Engineer: The site has a lone phenylalanine, set in a helix among leucines. What protein is this?

Analyst: The target is an HTH arsR-type domain-containing protein from Thermoprotei, possibly just one domain of it. Every structure and outcome here is a computed prediction, with no laboratory measurement behind it.

Engineer: The target sequence is: MPSKILSISDALGNPLRRKIFLKILEQPGISLRGLARELEIGMGNLASHILILERVGLIEEIRDGTRVKLYANHNVLVNNKSG

The starting design, a 92-residue minibinder, is: HLEELLRRSRRAIKALDEMIEAVEDEEKKAIMRRVREAARNALLEVIAVMSEPRGEKTAYVLFLLDGRPVALLAFSSPADYEAVRRIMKKYQ

Predicted complex (target, then binder):
């Protein structure tokens, strides 16, 4: 069981990770390599952010043949704070 | 730069007020009202992305207060999608 990181503020507070997420929203199905190229960041750096976004449920990876495509999770409605 | 942030926050508040009035989804409307109330004491930013994930037109709206993300809503009903699209274009 992973350690909890469950608030939208934790997931999207990092400016680069927020930019990554917004780009996936803009281009559903973008490949990991394509996204790294568009954002001009290293694949390792991108992969670590994708892992976080996937673990909190904001995105999912879908394998399409030899490619891994990135989509926003259809359960995107999140409330980040319970008093 | 503070005046620019205040100007953007006032425009974001107008967009939020219009979305609260126009959106039909009552649960998302209630969330937006809570954001609106909190924006009395924080600078509001609203980021919208219009998308078509898996063929369904969806408007994603991210709300930030003092730079911190506080809510992410997705509007995929045709009426709410169009309302959000129209409002966010008006205030961009």
């Amino acid at each position: 069981m992973p350690s909890k990181i469950l608030s939208i503020s934790d997931a999207l507070g990092n400016p680069l990770r927020r930019k990554i997420f917004l780009k996936i929203l803009e281009q559903p199905g973008i490949s990991l390599r394509g996204l790294a190229r568009e954002l001009e960041i290293g694949m390792g750096n991108l992969a670590s952010h994708i892992l976080i976004l996937e673990r909190v449920g904001l995105i999912e990876e879908i394998r399409d043949g030899t490619r891994v495509k990135l989509y926003a999770n259809h359960n995107v409605l999140v409330n980040n704070k319970s008093g | 730069h503070l005046e620019e942030l205040l100007r953007r926050s006032r425009r974001a508040i107008k967009a939020l007020d219009e979305m609260i009035e126009a959106v039909e989804d009552e649960e998302k409307k209630a969330i937006m009202r809570r954001v609106r109330e909190a924006a009395r004491n924080a600078l509001l930013e609203v980021i919208a992305v219009m998308s078509e994930p898996r063929g369904e037109k969806t408007a994603y709206v991210l709300f930030l207060l003092d730079g911190r993300p506080v809510a992410l809503l997705a509007f995929s009903s045709p009426a709410d999608y169009e309302a959000v699209r129209r409002i966010m274009k008006k205030y961009q």

How do they meet?

Analyst: Mostly through the binder's three strands. Its Ile47, Val49 and Tyr60 cover the target's Leu22, Leu25 and Glu26, while its Leu72 rests on that phenylalanine, Phe21.

Engineer: What happens with tyrosine in place of Glu27, in the binder's second helix?

Analyst: Predicted affinity is higher, and this becomes the current lead. The glutamate grazes the target's Leu77, whereas the tyrosine brushes Asn80. The pose shifts, and the binder's Lys28 leaves Leu77, but its Tyr60 gains that leucine, its Leu72 reaches Ile8, and its Glu56 hydrogen-bonds to His74. The benefit probably lies in this reseating.

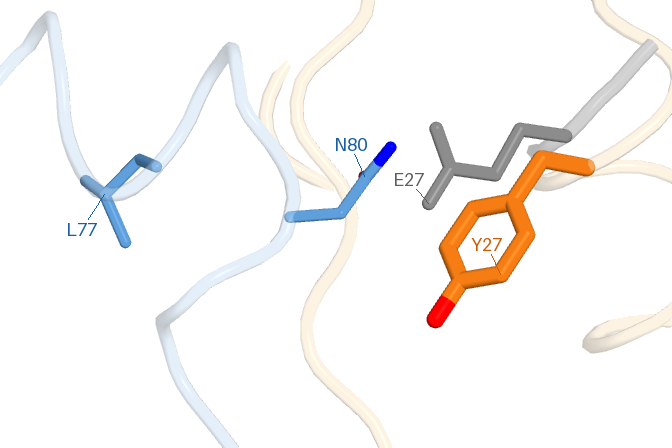
Tyrosine in place of Glu27 near Leu77 and Asn80, with the old side chain gray, the new one orange and target residues blue. Each close-up shows one of several predicted models, with close polar atoms joined by dashes; the text counts only contacts that most of the models share.

Engineer: And leucine in place of Ser51, on the first strand?

Analyst: Predicted affinity is far lower, with no reliable pose. Serine hydrogen-bonds to the backbone of the target's Leu25. Leucine has no hydroxyl for that job, and its bulk may crowd such a close approach.

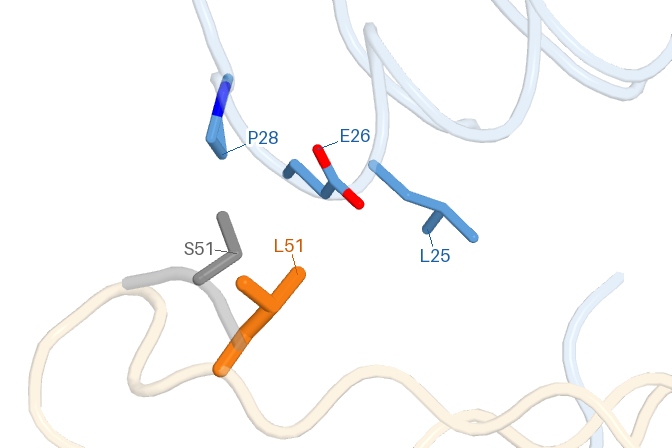
Leucine in place of Ser51, with the target's Leu25, Glu26 and Pro28.

Engineer: What about arginine in place of Glu21, arginine in place of Glu56 and methionine in place of Leu64?

Analyst: Together they lower predicted affinity. Position 21 makes no lasting contact either way, and methionine lies against the target's Arg18 as leucine does. Position 56 loses its hydrogen bond to His74, and the shifted binder gives up packing on Ile8 and Leu77, despite a new backbone bond to Ser9. No single edit can be blamed.

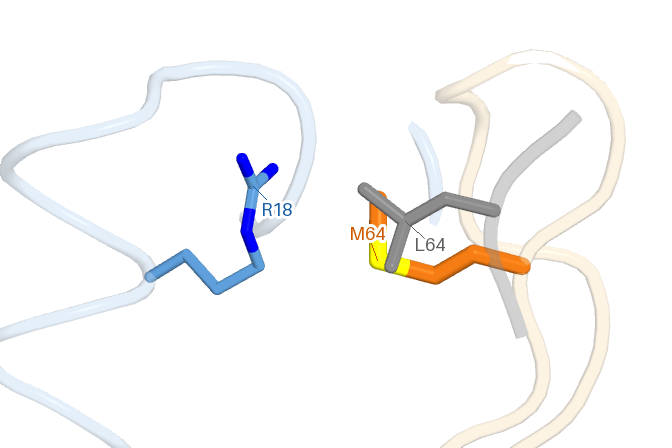
Methionine in place of Leu64, beside the target's Arg18.

Engineer: Suppose we take phenylalanine in place of Lys28, alanine in place of Leu64 and glutamate in place of Pro69.

Analyst: That variant has much lower predicted affinity. The binder adopts a different pose, with its Phe28 against the target's Val78 and Asn80. Position 64 abandons Arg18, and position 69 leaves Ser9, Leu12 and Gly13, both ending up by Ile8. Shrinking one nonpolar side chain and charging another plausibly undoes the original fit.

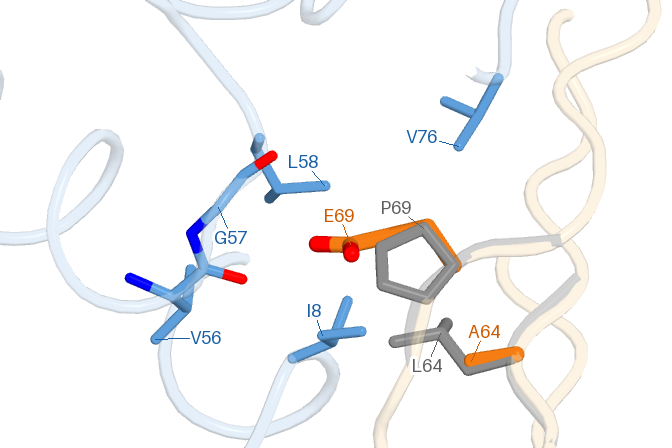
Glutamate in place of Pro69 and alanine in place of Leu64, with the old binder laid onto the new pose near the target's Ile8, Val56, Gly57, Leu58 and Val76.

Engineer: How about proline in place of Val49, serine in place of Leu64 and valine in place of Ser76?

Analyst: Predicted affinity falls sharply, and the binder's position becomes uncertain. In the current lead, Val49 covers the target's Leu25 and Glu26, Leu64 meets Arg18, and Ser76 skims Val78. Proline lacks the backbone NH used in strand pairing, making it one suspect among the three.

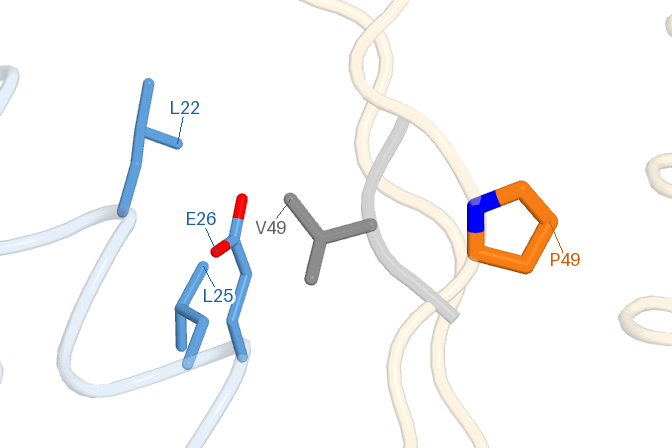
Proline in place of Val49, laid onto the earlier pose by the target's Leu22, Leu25 and Glu26.

Engineer: What does tryptophan in place of Leu72 do, on the third strand?

Analyst: It leaves predicted affinity far lower. Leucine nestles against the target's Ile8 and Phe21, but no dependable complex emerges with tryptophan. Its double ring is probably too large for this hydrophobic spot.

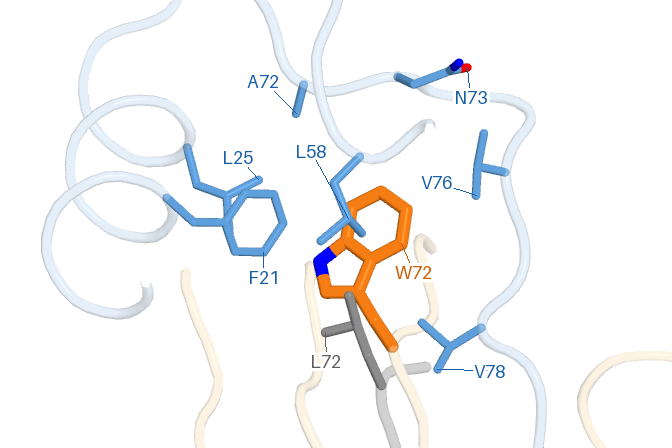
Tryptophan in place of Leu72, among target residues including Phe21, Leu25 and Leu58.

Engineer: And threonine in place of Arg54, asparagine in place of Pro69 and phenylalanine in place of Leu73?

Analyst: The result is a large drop in predicted affinity and no settled pose. Threonine cannot keep Arg54's salt bridge to the target's Glu60, and asparagine puts a polar group where proline fits against Leu12 and Gly13. The binder's Leu73 has no stable target contact, though editing it could affect the fold.

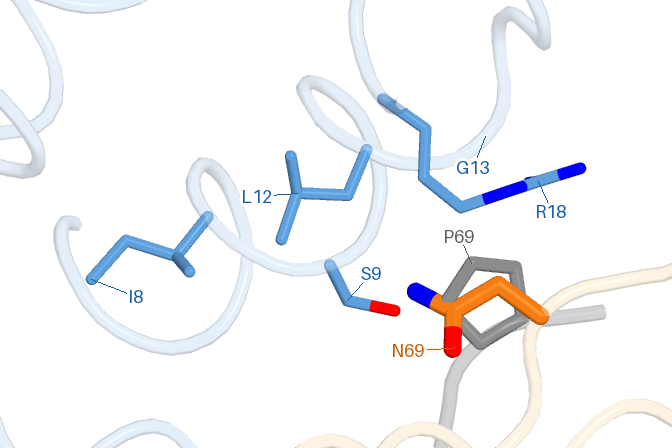
Asparagine in place of Pro69, near the target's Ser9, Leu12 and Gly13.

Engineer: Take alanine in place of Val49, asparagine in place of Gly67 and glutamate in place of Leu72.

Analyst: Predicted affinity is much lower, without a trustworthy pose. Alanine offers the target's Leu25 less surface than valine, and glutamate brings a charge to the leucine's spot on Ile8 and Phe21. Either could be costly. The loop residue Gly67 only grazes Arg18, and its share is unknown.

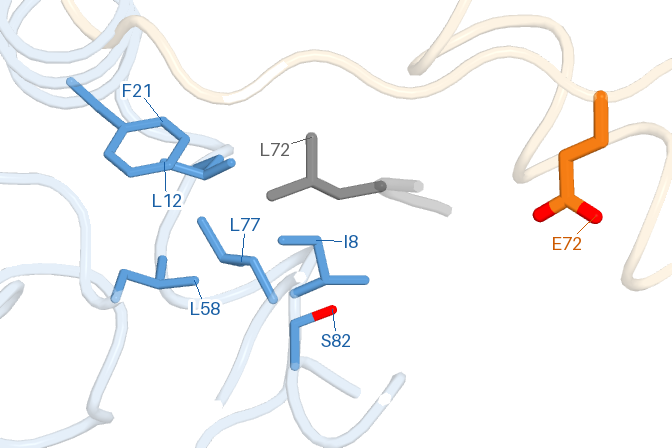
Glutamate in place of Leu72, laid onto the earlier pose near the target's Ile8, Leu12 and Phe21.

Engineer: What comes of isoleucine in place of Tyr60, lysine in place of Leu62 and valine in place of Leu73?

Analyst: These send predicted affinity far lower, and the binder cannot be placed with confidence. On the second strand, Tyr60 spans the target's Leu25 and Leu77, a reach isoleucine may lack. Lysine would put a positive charge where Leu62 meets the positive Arg18. Any effect of position 73 is probably indirect.

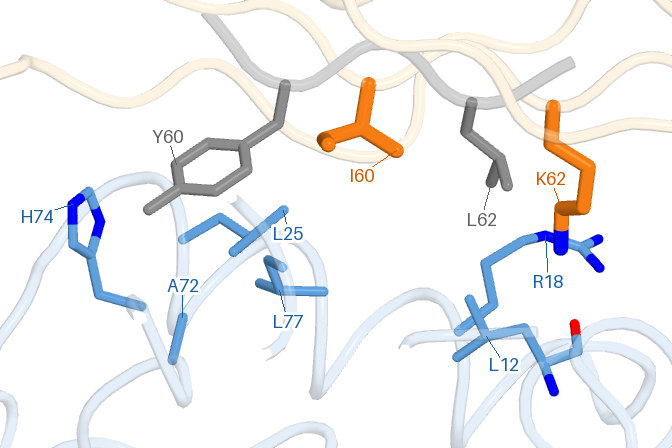
Lysine in place of Leu62 and isoleucine in place of Tyr60, laid onto the earlier pose by the target's Arg18, Leu25 and Leu77.

Engineer: And leucine in place of Arg68, on the third strand?

Analyst: Predicted affinity goes down. Arginine lightly touches the target's Ser9, while leucine holds no contact, although the binder's Pro69 gains a backbone bond to that serine. A long polar side chain may suit this edge, but so faint a contact explains little.

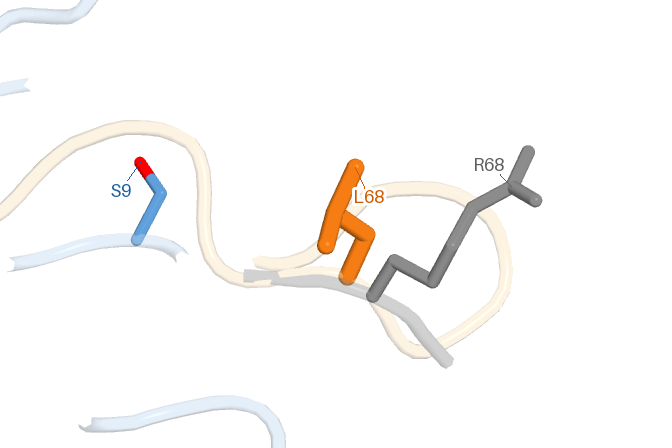
Leucine in place of Arg68, near the target's Ser9.

Engineer: How does methionine in place of Leu72 fare?

Analyst: It gives lower predicted affinity. Methionine keeps the target's Phe21 but loses Ile8. The pose shifts, adding the backbone bond to Ser9 while dropping contacts with Leu22, His74 and Leu77. Shape seems to matter here as well as hydrophobicity.

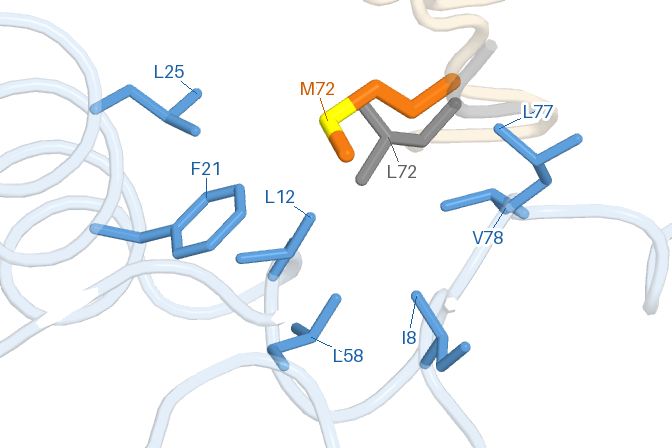
Methionine in place of Leu72, among target residues including Ile8 and Phe21.

Engineer: What about valine in place of Pro53, glutamine in place of Arg54 and glutamine in place of Ala74?

Analyst: Predicted affinity ends up far lower. Valine sits more firmly on the target's Pro28, but the salt bridge to Glu60 goes, and the binder's Gln74 merely brushes His74 where alanine fits against Leu77 and Val78. The shifted pose also loses Ile8 and the hydrogen bond to His74, despite gains at Leu22 and Ser9. Glutamine may be too large and polar for the alanine's niche.

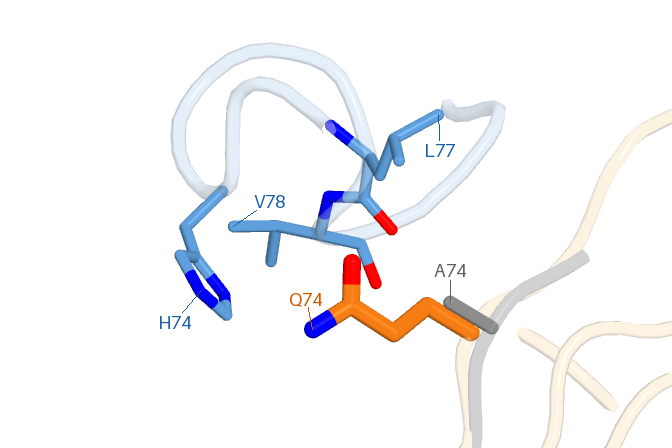
Glutamine in place of Ala74, with the target's His74, Leu77 and Val78.

Engineer: And glycine in place of Ser76, in a loop?

Analyst: For this variant, predicted affinity is lower. A light touch on the target's Val78 disappears, and the backbone bond to Ser9 appears. Those changes hardly account for it, though glycine may loosen the loop.

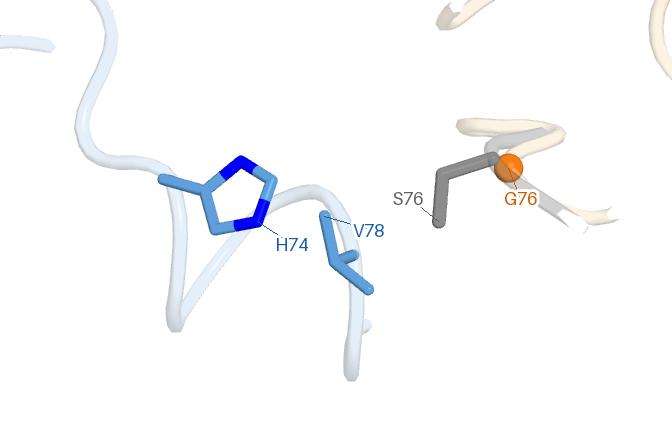
Glycine in place of Ser76, near the target's His74 and Val78.

Engineer: What happens with arginine in place of Tyr60?

Analyst: Predicted affinity drops steeply, and no convincing pose remains. The tyrosine ring lies against the target's Leu25 and Leu77, which are likely poor surroundings for a charge.

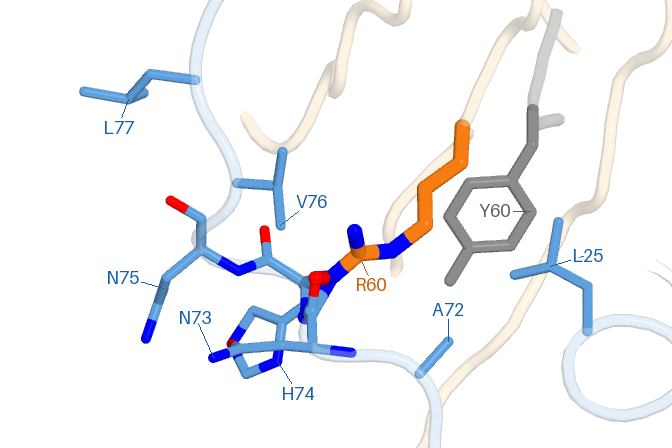
Arginine in place of Tyr60, with target residues including Leu25, Ala72 and Leu77.

Engineer: Consider leucine in place of Lys28, valine in place of Ala71 and phenylalanine in place of Leu72.

Analyst: Predicted affinity is about unchanged, so the current lead stays. Phenylalanine keeps the target's Phe21 and trades Ile8 for Leu25 and Leu58. Position 71 moves from grazing Ile8 to grazing Leu77 and Val78, while position 28 loses its touch on Val78. The shifted binder picks up packing on Tyr71, Ala72 and Val78 but loses it on Arg18 and Leu77, so gains and losses appear to cancel.

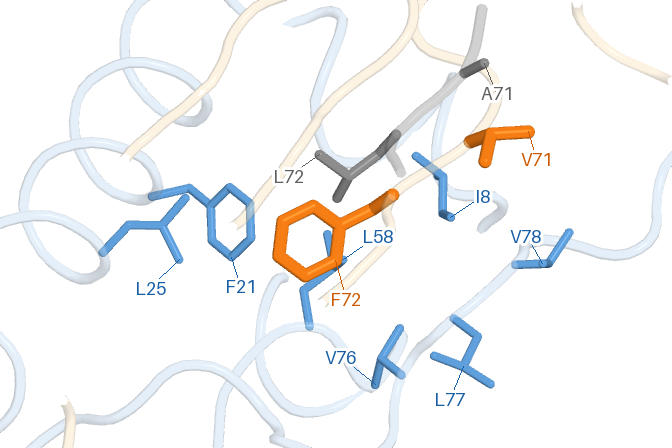
Phenylalanine in place of Leu72 and valine in place of Ala71, near the target's Ile8, Phe21, Leu25 and Leu58.

Engineer: How about lysine in place of Arg40, valine in place of Pro53 and arginine in place of Glu56?

Analyst: Predicted affinity rises, and all three carry forward into the current lead. Proline only skims the target's Pro28 and His74, whereas valine settles against Pro28 and Tyr71. Arginine keeps the hydrogen bond to His74 and also lies against it. Position 40 stays out of contact. The added packing may outweigh losing the Glu60 salt bridge and the Ile8 contact, but both Val53 and Arg56 also occur in weaker-scoring variants, so context matters.

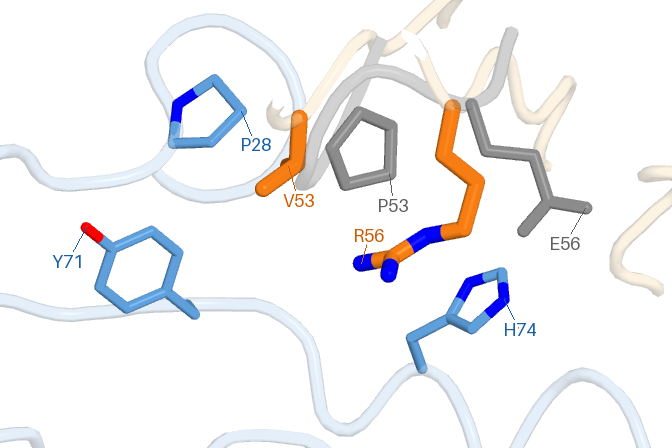
Valine in place of Pro53 and arginine in place of Glu56, with the target's Pro28, Tyr71 and His74.

Engineer: And arginine in place of Glu21, glycine in place of Ala38 and methionine in place of Leu64?

Analyst: The set brings higher predicted affinity and becomes the current lead. The contacts don't show why: the two helix positions have no lasting target partner, and methionine rests on the target's Arg18 just as leucine does. Arg21 and Met64 also appear in an earlier variant with lower predicted affinity, so neither is a sure gain alone.

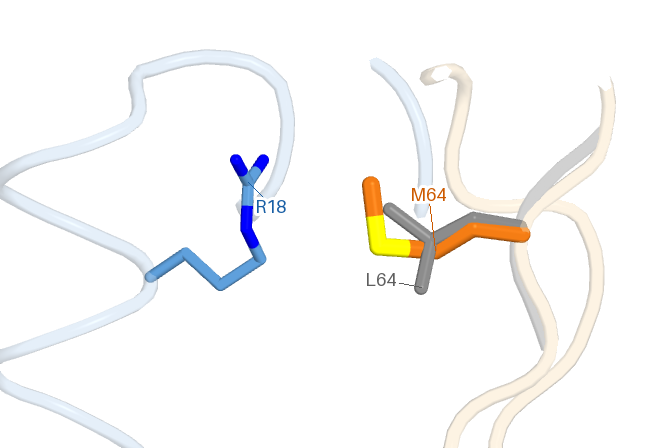
Methionine in place of Leu64, next to the target's Arg18.

Engineer: What does arginine in place of Val53 do?

Analyst: It makes predicted affinity much lower. Arginine forms a salt bridge with the target's Glu60 and keeps Tyr71, but leaves Pro28. As the pose shifts, the binder's Arg56 stops packing on His74 and its Ala74 loses Val78. The new charge pair apparently cannot repay the lost fit.

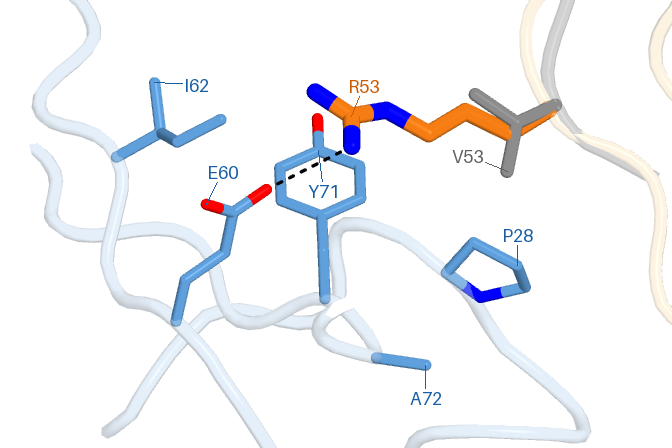
Arginine in place of Val53, with the target's Pro28, Glu60 and Tyr71.

Engineer: Which design is best overall?

Analyst: The one carrying Arg21, Tyr27, Gly38, Lys40, Val53, Arg56 and Met64. Its predicted affinity is far higher than the starting design's, and its interface is modelled with confidence.

Its sequence is: HLEELLRRSRRAIKALDEMIRAVEDEYKKAIMRRVREGAKNALLEVIAVMSEVRGRKTAYVLFMLDGRPVALLAFSSPADYEAVRRIMKKYQ

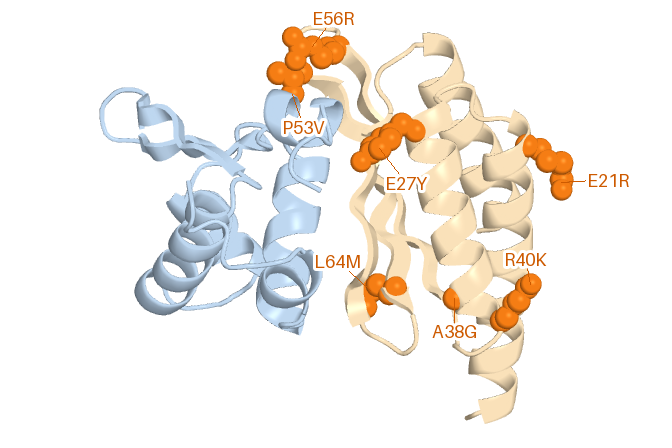
The whole final complex, with the target pale blue, the binder pale orange and side chains that differ from the start as orange spheres.

Engineer: So what does this target want from a binder?

Analyst: The predictions favor strands presenting well-fitted, mostly nonpolar side chains. Pairing binder with target, the center has Leu72 on Ile8, Phe21 and Leu77, and the ring of Tyr60 on Leu25, Ala72 and Leu77. Around them, Ile47 meets Leu22, Val49 meets Leu25, compact Val53 fits Pro28 and Tyr71, and small Ala74 fits Leu77 and Val78. Pro69 covers Leu12 and Gly13, while long uncharged side chains at 62 and 64 rest on Arg18.

They also favor hydrogen bonds from the binder's Ser51 to the Leu25 backbone, its Arg56 to His74 and its Arg68 to Ser9, with its Tyr27 beside Asn80. Positions 49, 62, 64, 69 and 74 change only alongside other edits, so their preferences are less certain.

Single edits argue against tryptophan or methionine at binder position 72, arginine at 53 or 60, leucine at 51 or 68, and glycine at 76. Above all, the predictions favor preserving the packing across the sheet over gaining an isolated salt bridge or hydrogen bond.